# Study Guide: A Nanobody Against a Phosphopantetheine-Binding Protein

The target is a phosphopantetheine-binding protein from Dactylosporangium, possibly one domain of it.

Target sequence: MSVDVERDALREELFAMVSRSTGGALESGESFGVATEFPDTGMTSISYLELIDGLETKYGVVVDLESDGLRLTSIDKVVDFLLEQGVAA

Starting nanobody, numbered sequentially along the chain: QVQLQESGGGLVQAGGSLRLSCKASGITLSDLSTTWYRQAPGKERELVALITRSGRTNTVDSVKGRFTISRDNVQNTVYLEMNNLKPEDTAVYYCNARDWRRDEDYWGQGTQVTVSS

Folding the sequences together gives this model.
Amino acid sequence: MSVDVERDALREELFAMVSRSTGGALESGESFGVATEFPDTGMTSISYLELIDGLETKYGVVVDLESDGLRLTSIDKVVDFLLEQGVAA
Amino acid sequence: QVQLQESGGGLVQAGGSLRLSCKASGITLSDLSTTWYRQAPGKERELVALITRSGRTNTVDSVKGRFTISRDNVQNTVYLEMNNLKPEDTAVYYCNARDWRRDEDYWGQGTQVTVSS
Repeated sequence: MSVDVERDALREELFAMVSRSTGGALESGESFGVATEFPDTGMTSISYLELIDGLETKYGVVVDLESDGLRLTSIDKVVDFLLEQGVAA
Repeated sequence: QVQLQESGGGLVQAGGSLRLSCKASGITLSDLSTTWYRQAPGKERELVALITRSGRTNTVDSVKGRFTISRDNVQNTVYLEMNNLKPEDTAVYYCNARDWRRDEDYWGQGTQVTVSS
């Protein structure tokens, strides 16, 4: 599977996870794309923690918010983090 | 079969306290994230508090310092301790358990909290 196909698959999964974590308030589109920073969307701290819990559960990664937090602030930053951890879609 | 049952709601005077319980069967809440939501008449359902699988907790700003979420793994129950209740806390309170691995959400039927002035 090519890196571009793998990235697109992870992007789709993460958009779905963000939608679930926010109760449908954030959906992919013109105002929320792969580079959009989560703080700029009004995402609550509760929704963000739910997303982090989802990442750890679904992908088997360990997130240390103190050291990893700045790298987990947009869809593509999360994709980069997951790929560095060896996650495949 | 999976069931979530809320209890502990009721009528209370402003300034009072209640503890809600969300007891699960058919799933283990320590493997999942659990969220309390509430819905007042004529309003959208809103998030109130979260406890993650690993035990991280958070509450919305409007209840911060007044509400505490916790989990008892032996009883397979998540609690919402509500102190210094205000009339605006009046709502039906629901628990939700989210299974990220199976892409399943489980909901209880809700418990009514009514805070009189």

Every structure and every binding outcome below comes from computation on modelled complexes, not from a laboratory measurement.

## R98S

Does the candidate carrying R98S, in CDR3, bind worse than the parent sequence, which here is the starting nanobody?

Yes, it is predicted to bind worse, so the parent sequence stays. The binder's Arg98 forms a salt bridge with target Glu50 and hydrogen-bonds to the backbone of target Arg20, although its charge also sits near that like-charged arginine. Ser98 has no reliably modelled placement. A likely reason is that serine is too short and uncharged to replace those contacts.

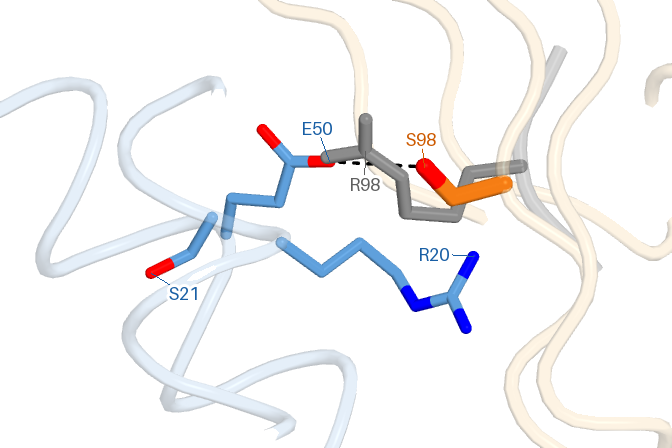
Close-up of R98S with target residues Arg20, Ser21 and Glu50; the old side chain is gray, the new one orange and the target's residues blue. Each close-up shows one of several predicted models, with close polar atoms joined by dashes; a bond that most other predictions lack is treated as absent in the text.

## D103L

Consider D103L, also in CDR3. Does this mutation make the nanobody hold the target better?

No, the prediction is weaker binding, and the mutation is dropped. Asp103 of the binder forms salt bridges with target Arg20 and Lys58. The model gives no trustworthy position for Leu103, so its new contacts can't be read. Leucine has no charge, which probably suits this basic patch poorly.

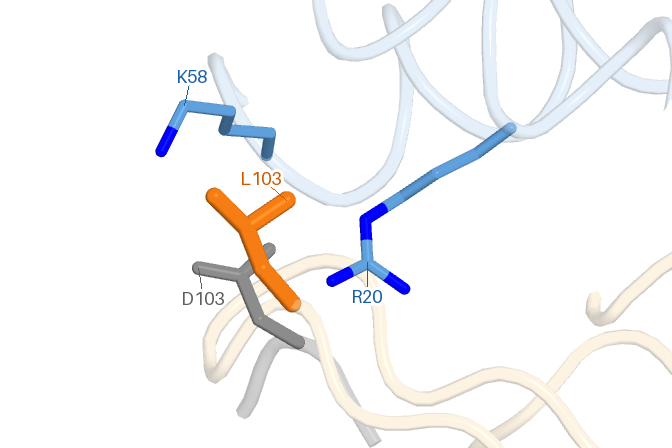
Close-up of D103L with target residues Arg20 and Lys58.

## S33R

Would you expect S33R, in CDR1, to keep, gain or lose binding to the target?

It is expected to gain, and by a large margin, so Arg33 enters the parent sequence. Ser33 makes one hydrogen bond to target Glu50. Arg33 forms a salt bridge with Glu50 and also lies against target Asp53. The positive charge plausibly suits this acidic pair. Elsewhere, the binder's Trp100 gains a hydrogen bond to Asp53, while Arg98 loses its packing against Glu50 and the backbone of Glu104 loses its hydrogen bond to target Arg20.

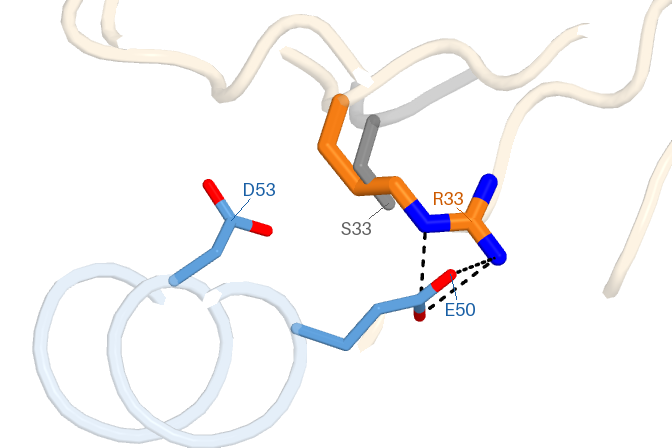
Close-up of S33R with target residues Glu50 and Asp53.

## W100Q

Does W100Q, in CDR3, leave binding intact?

No, it is predicted to impair binding severely, and Trp100 is kept. In the parent sequence this tryptophan rests against target Met17, Arg20, Asp53, Gly54 and Thr57, and hydrogen-bonds to Asp53. Gln100 can't be placed with confidence. Glutamine is polar but much smaller and not aromatic, so it probably can't cover the same broad surface.

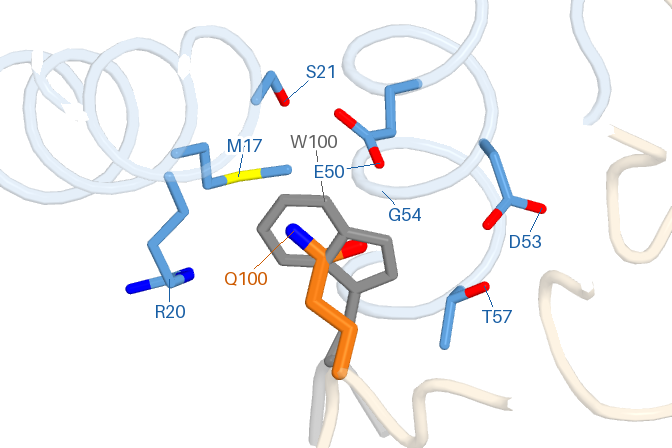
Close-up of W100Q with target residues Met17, Arg20, Ser21, Glu50, Asp53, Gly54 and Thr57.

## D103E

Is the candidate a weaker binder than the parent sequence after D103E, a change that keeps the negative charge?

Yes, the modelled binding is worse, so Asp103 remains. Asp103 has a salt bridge with target Arg20, whereas Glu103 makes only slight contact with that residue. Glutamate is longer than aspartate, and the extra length may fit less well here. Charge alone doesn't seem to satisfy this position.

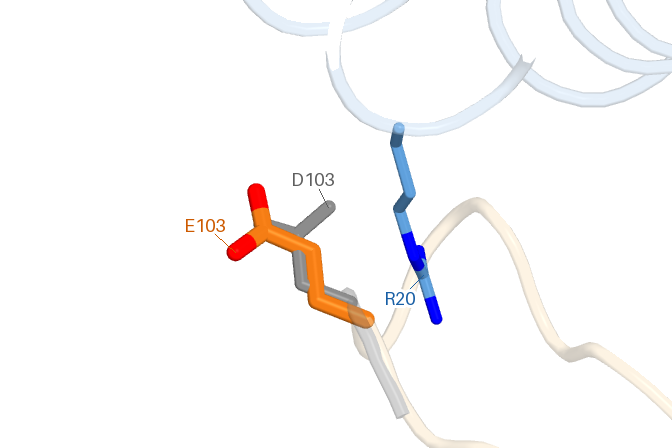
Close-up of D103E with target residue Arg20.

## N58D

N58D lies in CDR2. Does it help the binder stick to the target?

Yes, it is predicted to improve binding, and Asp58 joins Arg33 in the parent sequence. Asn58 hydrogen-bonds to target Ser45 and rests on target Ile46 and Leu49. Asp58 keeps the hydrogen bond and the contact with Ile46 but loses the one with Leu49. These contacts don't explain the gain.

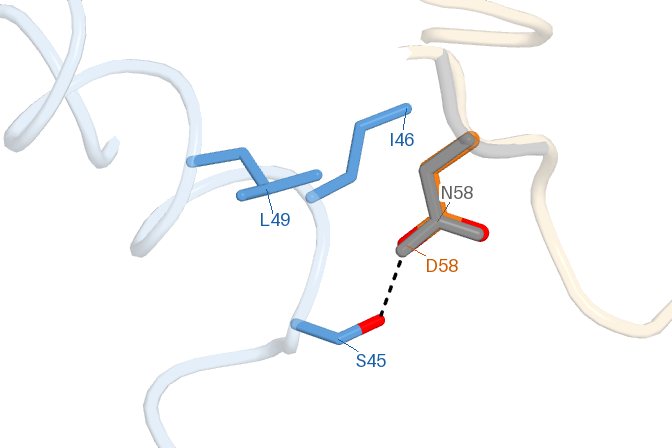
Close-up of N58D with target residues Ser45, Ile46 and Leu49.

## R33A

What should happen to binding when R33A trims the CDR1 arginine: is it kept, gained or lost?

It is likely to be lost, and heavily, so Arg33 stays. The salt bridge with target Glu50 disappears, and Ala33 only grazes target Asp53. Trp100 of the binder also loses its hydrogen bond to Asp53, although Arg98 now packs against Glu50. The simplest inference is that alanine, small and uncharged, can't do the arginine's work beside these acids.

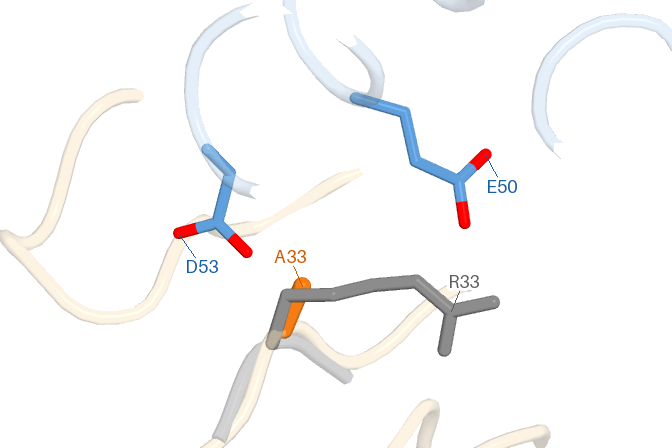
Close-up of R33A with target residues Glu50 and Asp53.

## R98I

Does binding survive R98I, which puts a greasy, branched side chain in CDR3?

No, the model predicts a large loss, and the parent sequence is unchanged. Arg98 again provides the salt bridge with target Glu50, the hydrogen bond to the backbone of target Arg20 and packing against Arg20. Ile98 has no dependable modelled position. Isoleucine can neither pair with an acid nor hydrogen-bond through its side chain, which may be why it fails to substitute.

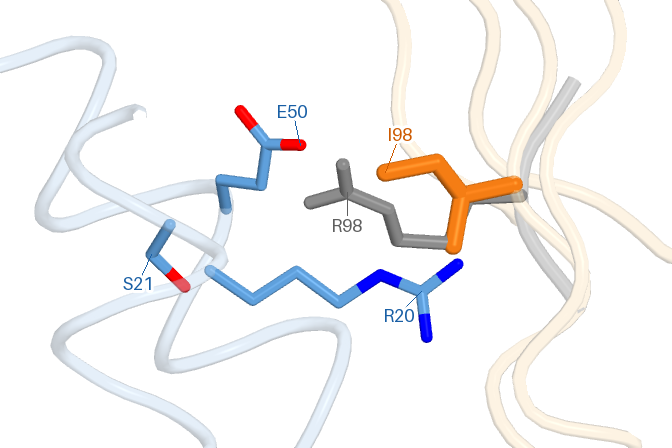
Close-up of R98I with target residues Arg20, Ser21 and Glu50.

## R56Y

Is the candidate with R56Y, in CDR2, a worse binder than the parent sequence?

Yes, it is predicted to be far worse, so Arg56 is retained. Arg56 forms a salt bridge with target Glu56, hydrogen-bonds to the backbone of target Val63 and lies along target Leu65. Tyr56 instead leans on target Leu49, and the binder's Trp100 loses its hydrogen bond to target Asp53. Loss of the positive charge opposite Glu56 is a plausible cause.

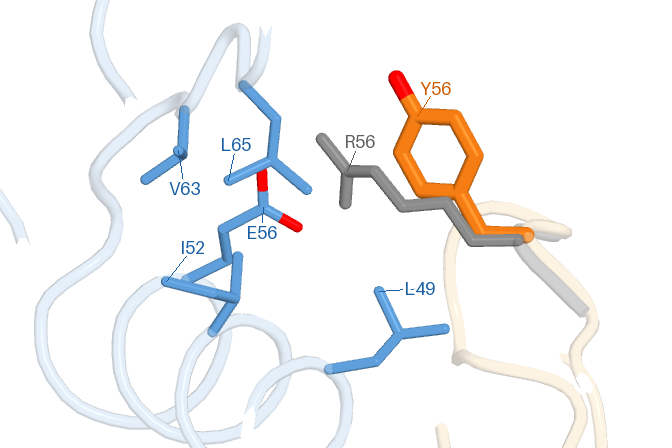
Close-up of R56Y with target residues Leu49, Ile52, Glu56, Val63 and Leu65.

## S54R and R98Y

Two mutations now arrive together, S54R in CDR2 and R98Y in CDR3. Does the pair improve the binder's grip on the target?

Yes, better binding is predicted, and both enter the parent sequence. Ser54 has only marginal contact with target Asp53 and Glu56, while Arg54 forms a salt bridge with Glu56. Arg98 gives up its salt bridge with target Glu50 and its hydrogen bond to the backbone of target Arg20; Tyr98 keeps packing against Arg20. Tyrosine's aromatic ring may suit that arginine without adding a like charge, but this test can't divide the gain between the two mutations.

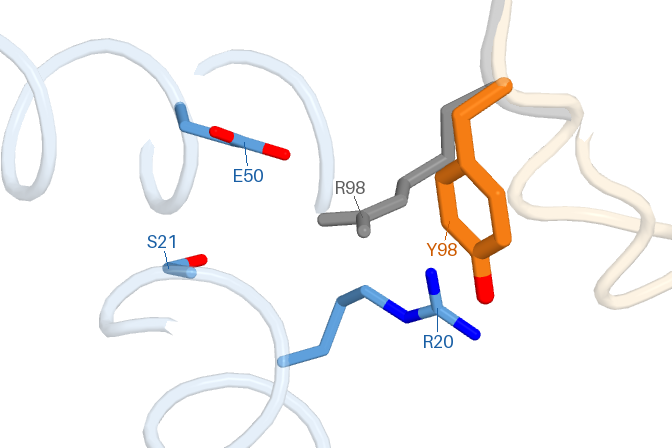
Close-up of R98Y with target residues Arg20, Ser21 and Glu50.

## Y98V

With Tyr98 now in the parent sequence, is Y98V expected to keep, gain or lose binding?

It is expected to lose a great deal, and Tyr98 stays. Tyr98 packs against target Arg20, but Val98 has no lasting contact with the target. Nearby, the binder's Arg54 gains packing against target Glu56, while Thr52 loses contact with target Leu49. Valine is smaller and lacks an aromatic ring, so it probably can't cover Arg20 in the same way.

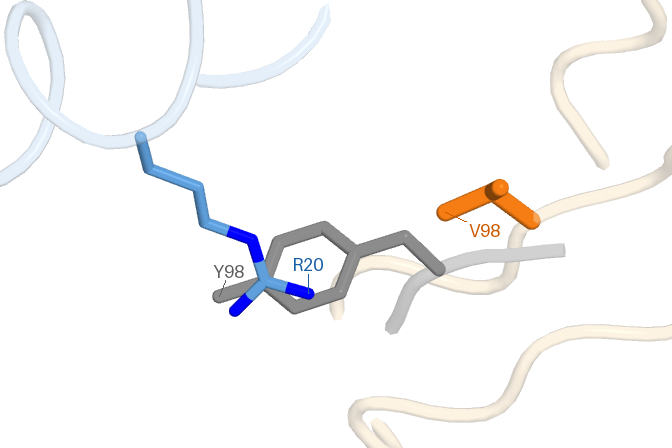
Close-up of Y98V with target residue Arg20.

## R54L

Does R54L, in CDR2, leave binding intact?

Yes, the predicted binding is essentially untouched; with no gain, Arg54 remains in the parent sequence. The salt bridge between Arg54 and target Glu56 is replaced by Leu54 resting against the same residue, and the binder's Arg53 gains packing against target Thr57. This suggests that the charge at position 54 contributes little on balance.

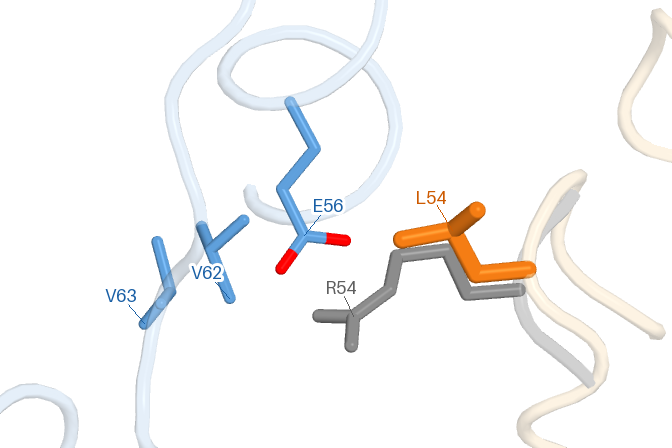
Close-up of R54L with target residues Glu56, Val62 and Val63.

## R56K and R101N

Next come two mutations at once, R56K in CDR2 and R101N in CDR3. Is this candidate a worse binder than the parent sequence?

No, it is predicted to bind about equally well, and the parent sequence stands. Arg56 loses its salt bridge with target Glu56 and its contacts with Val63 and Leu65; Lys56 touches Leu49 instead. Arg101 hydrogen-bonds to the backbone of target Thr57 and packs on it, whereas Asn101 makes only light contact with Thr57 and Lys58. The binder's Asp103 also loses its salt bridge with target Arg20. So many lost contacts don't explain an unchanged result, and one mutation could be masking the other.

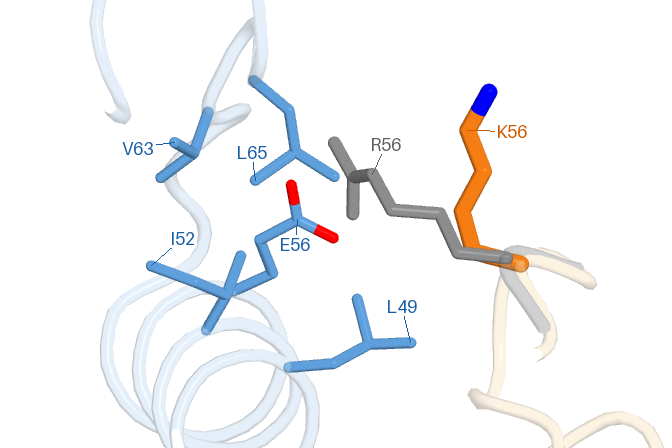
Close-up of R56K with target residues Leu49, Ile52, Glu56, Val63 and Leu65.

## R54V

Does R54V, a smaller replacement in CDR2, strengthen the binding?

No, binding is predicted to stay roughly where it was, so Arg54 is kept. Its salt bridge with target Glu56 vanishes, and Val54 has only a faint contact with that residue. As with leucine, the small effect suggests that this salt bridge adds little overall.

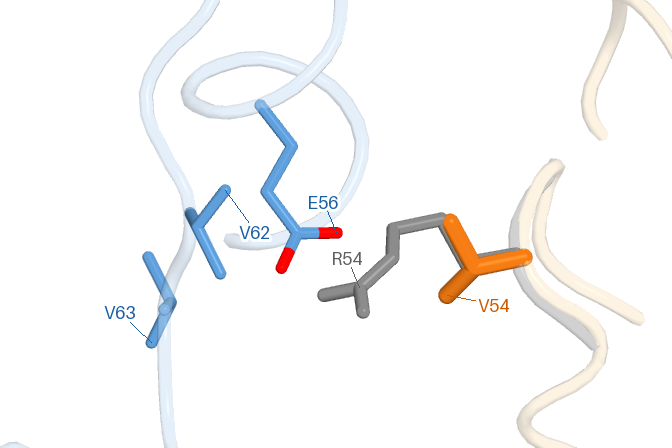
Close-up of R54V with target residues Glu56, Val62 and Val63.

## L50W

L50W enlarges a CDR2 side chain. Should binding be kept, gained or lost?

A large loss is predicted, and Leu50 stays. Leu50 packs against target Ile46, Leu49 and Glu50; Trp50 still meets the first two but not Glu50. Around it, the binder's Arg33 loses packing against target Asp53 and Thr52 loses target Leu49, though Arg54 gains packing on Glu56. Tryptophan's bulk may disturb its neighbours.

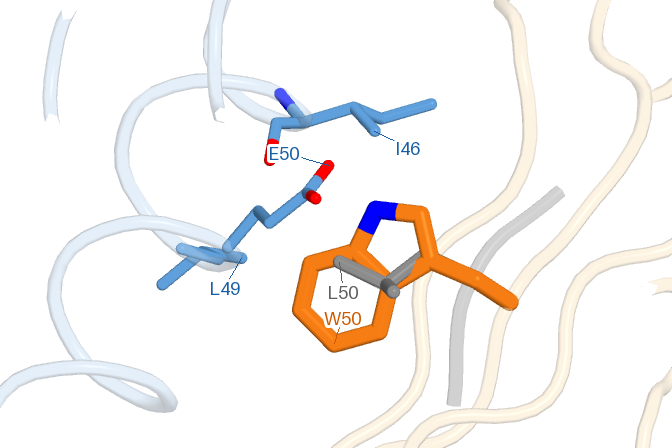
Close-up of L50W with target residues Ile46, Leu49 and Glu50.

## R54Y

Does binding stay intact with R54Y, an aromatic choice in CDR2?

No, it is predicted to be impaired, so Arg54 remains. Tyr54 packs against target Glu56 but has no salt bridge with it. The binder's Arg53 loses its hydrogen bond to target Thr57, and Asp103 loses its salt bridge with target Arg20. Since leucine and valine are tolerated here, tyrosine's larger ring is a likelier problem than the missing charge.

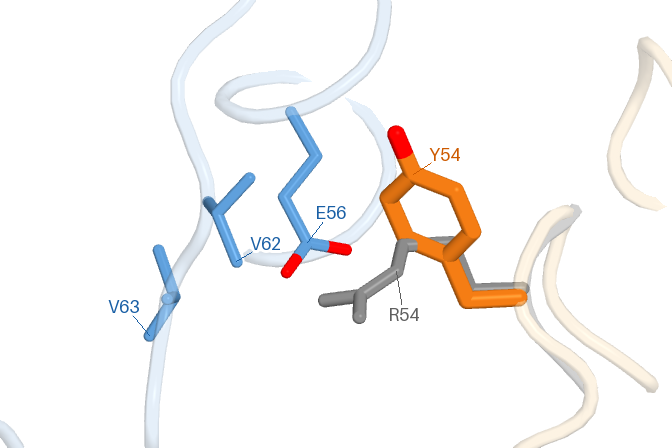
Close-up of R54Y with target residues Glu56, Val62 and Val63.

## The resulting design

The overall best is the parent sequence carrying S33R, N58D, S54R and R98Y, with predicted binding far better than that of the starting nanobody.

Final nanobody: QVQLQESGGGLVQAGGSLRLSCKASGITLSDLRTTWYRQAPGKERELVALITRRGRTDTVDSVKGRFTISRDNVQNTVYLEMNNLKPEDTAVYYCNAYDWRRDEDYWGQGTQVTVSS

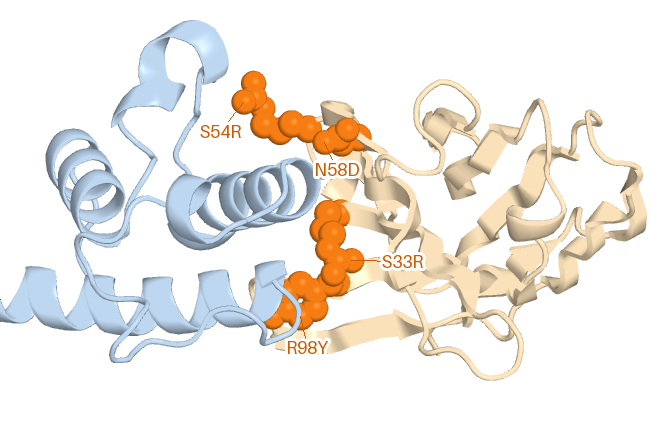
The whole final complex, with the target pale blue, the binder pale orange and the side chains that differ from the start shown as orange spheres.

## What this target wants from a binder

The predictions favor a binder that matches the target's acidic residues, Glu50, Asp53 and Glu56, while also covering Arg20 and the greasy patch at Ile46 and Leu49. Position 33 carries much of this: arginine is favored there, and serine or alanine is not.

Position 100 favors a broad aromatic tryptophan over glutamine, and position 50 favors leucine over bulky tryptophan. At position 98, arginine works and tyrosine appears in the best design, though it arrived with S54R; serine, isoleucine and valine are best avoided. Position 103 favors aspartate over both leucine and the longer glutamate, although its salt bridge with Arg20 can't be the whole story, since one candidate lost it without weakening.

Position 56 favors arginine over tyrosine; lysine may be tolerated, but it was tried only alongside R101N. Aspartate is favored over asparagine at position 58, for reasons the contacts leave open. Position 54 is more forgiving: arginine, leucine and valine are predicted to perform alike, while tyrosine is better avoided.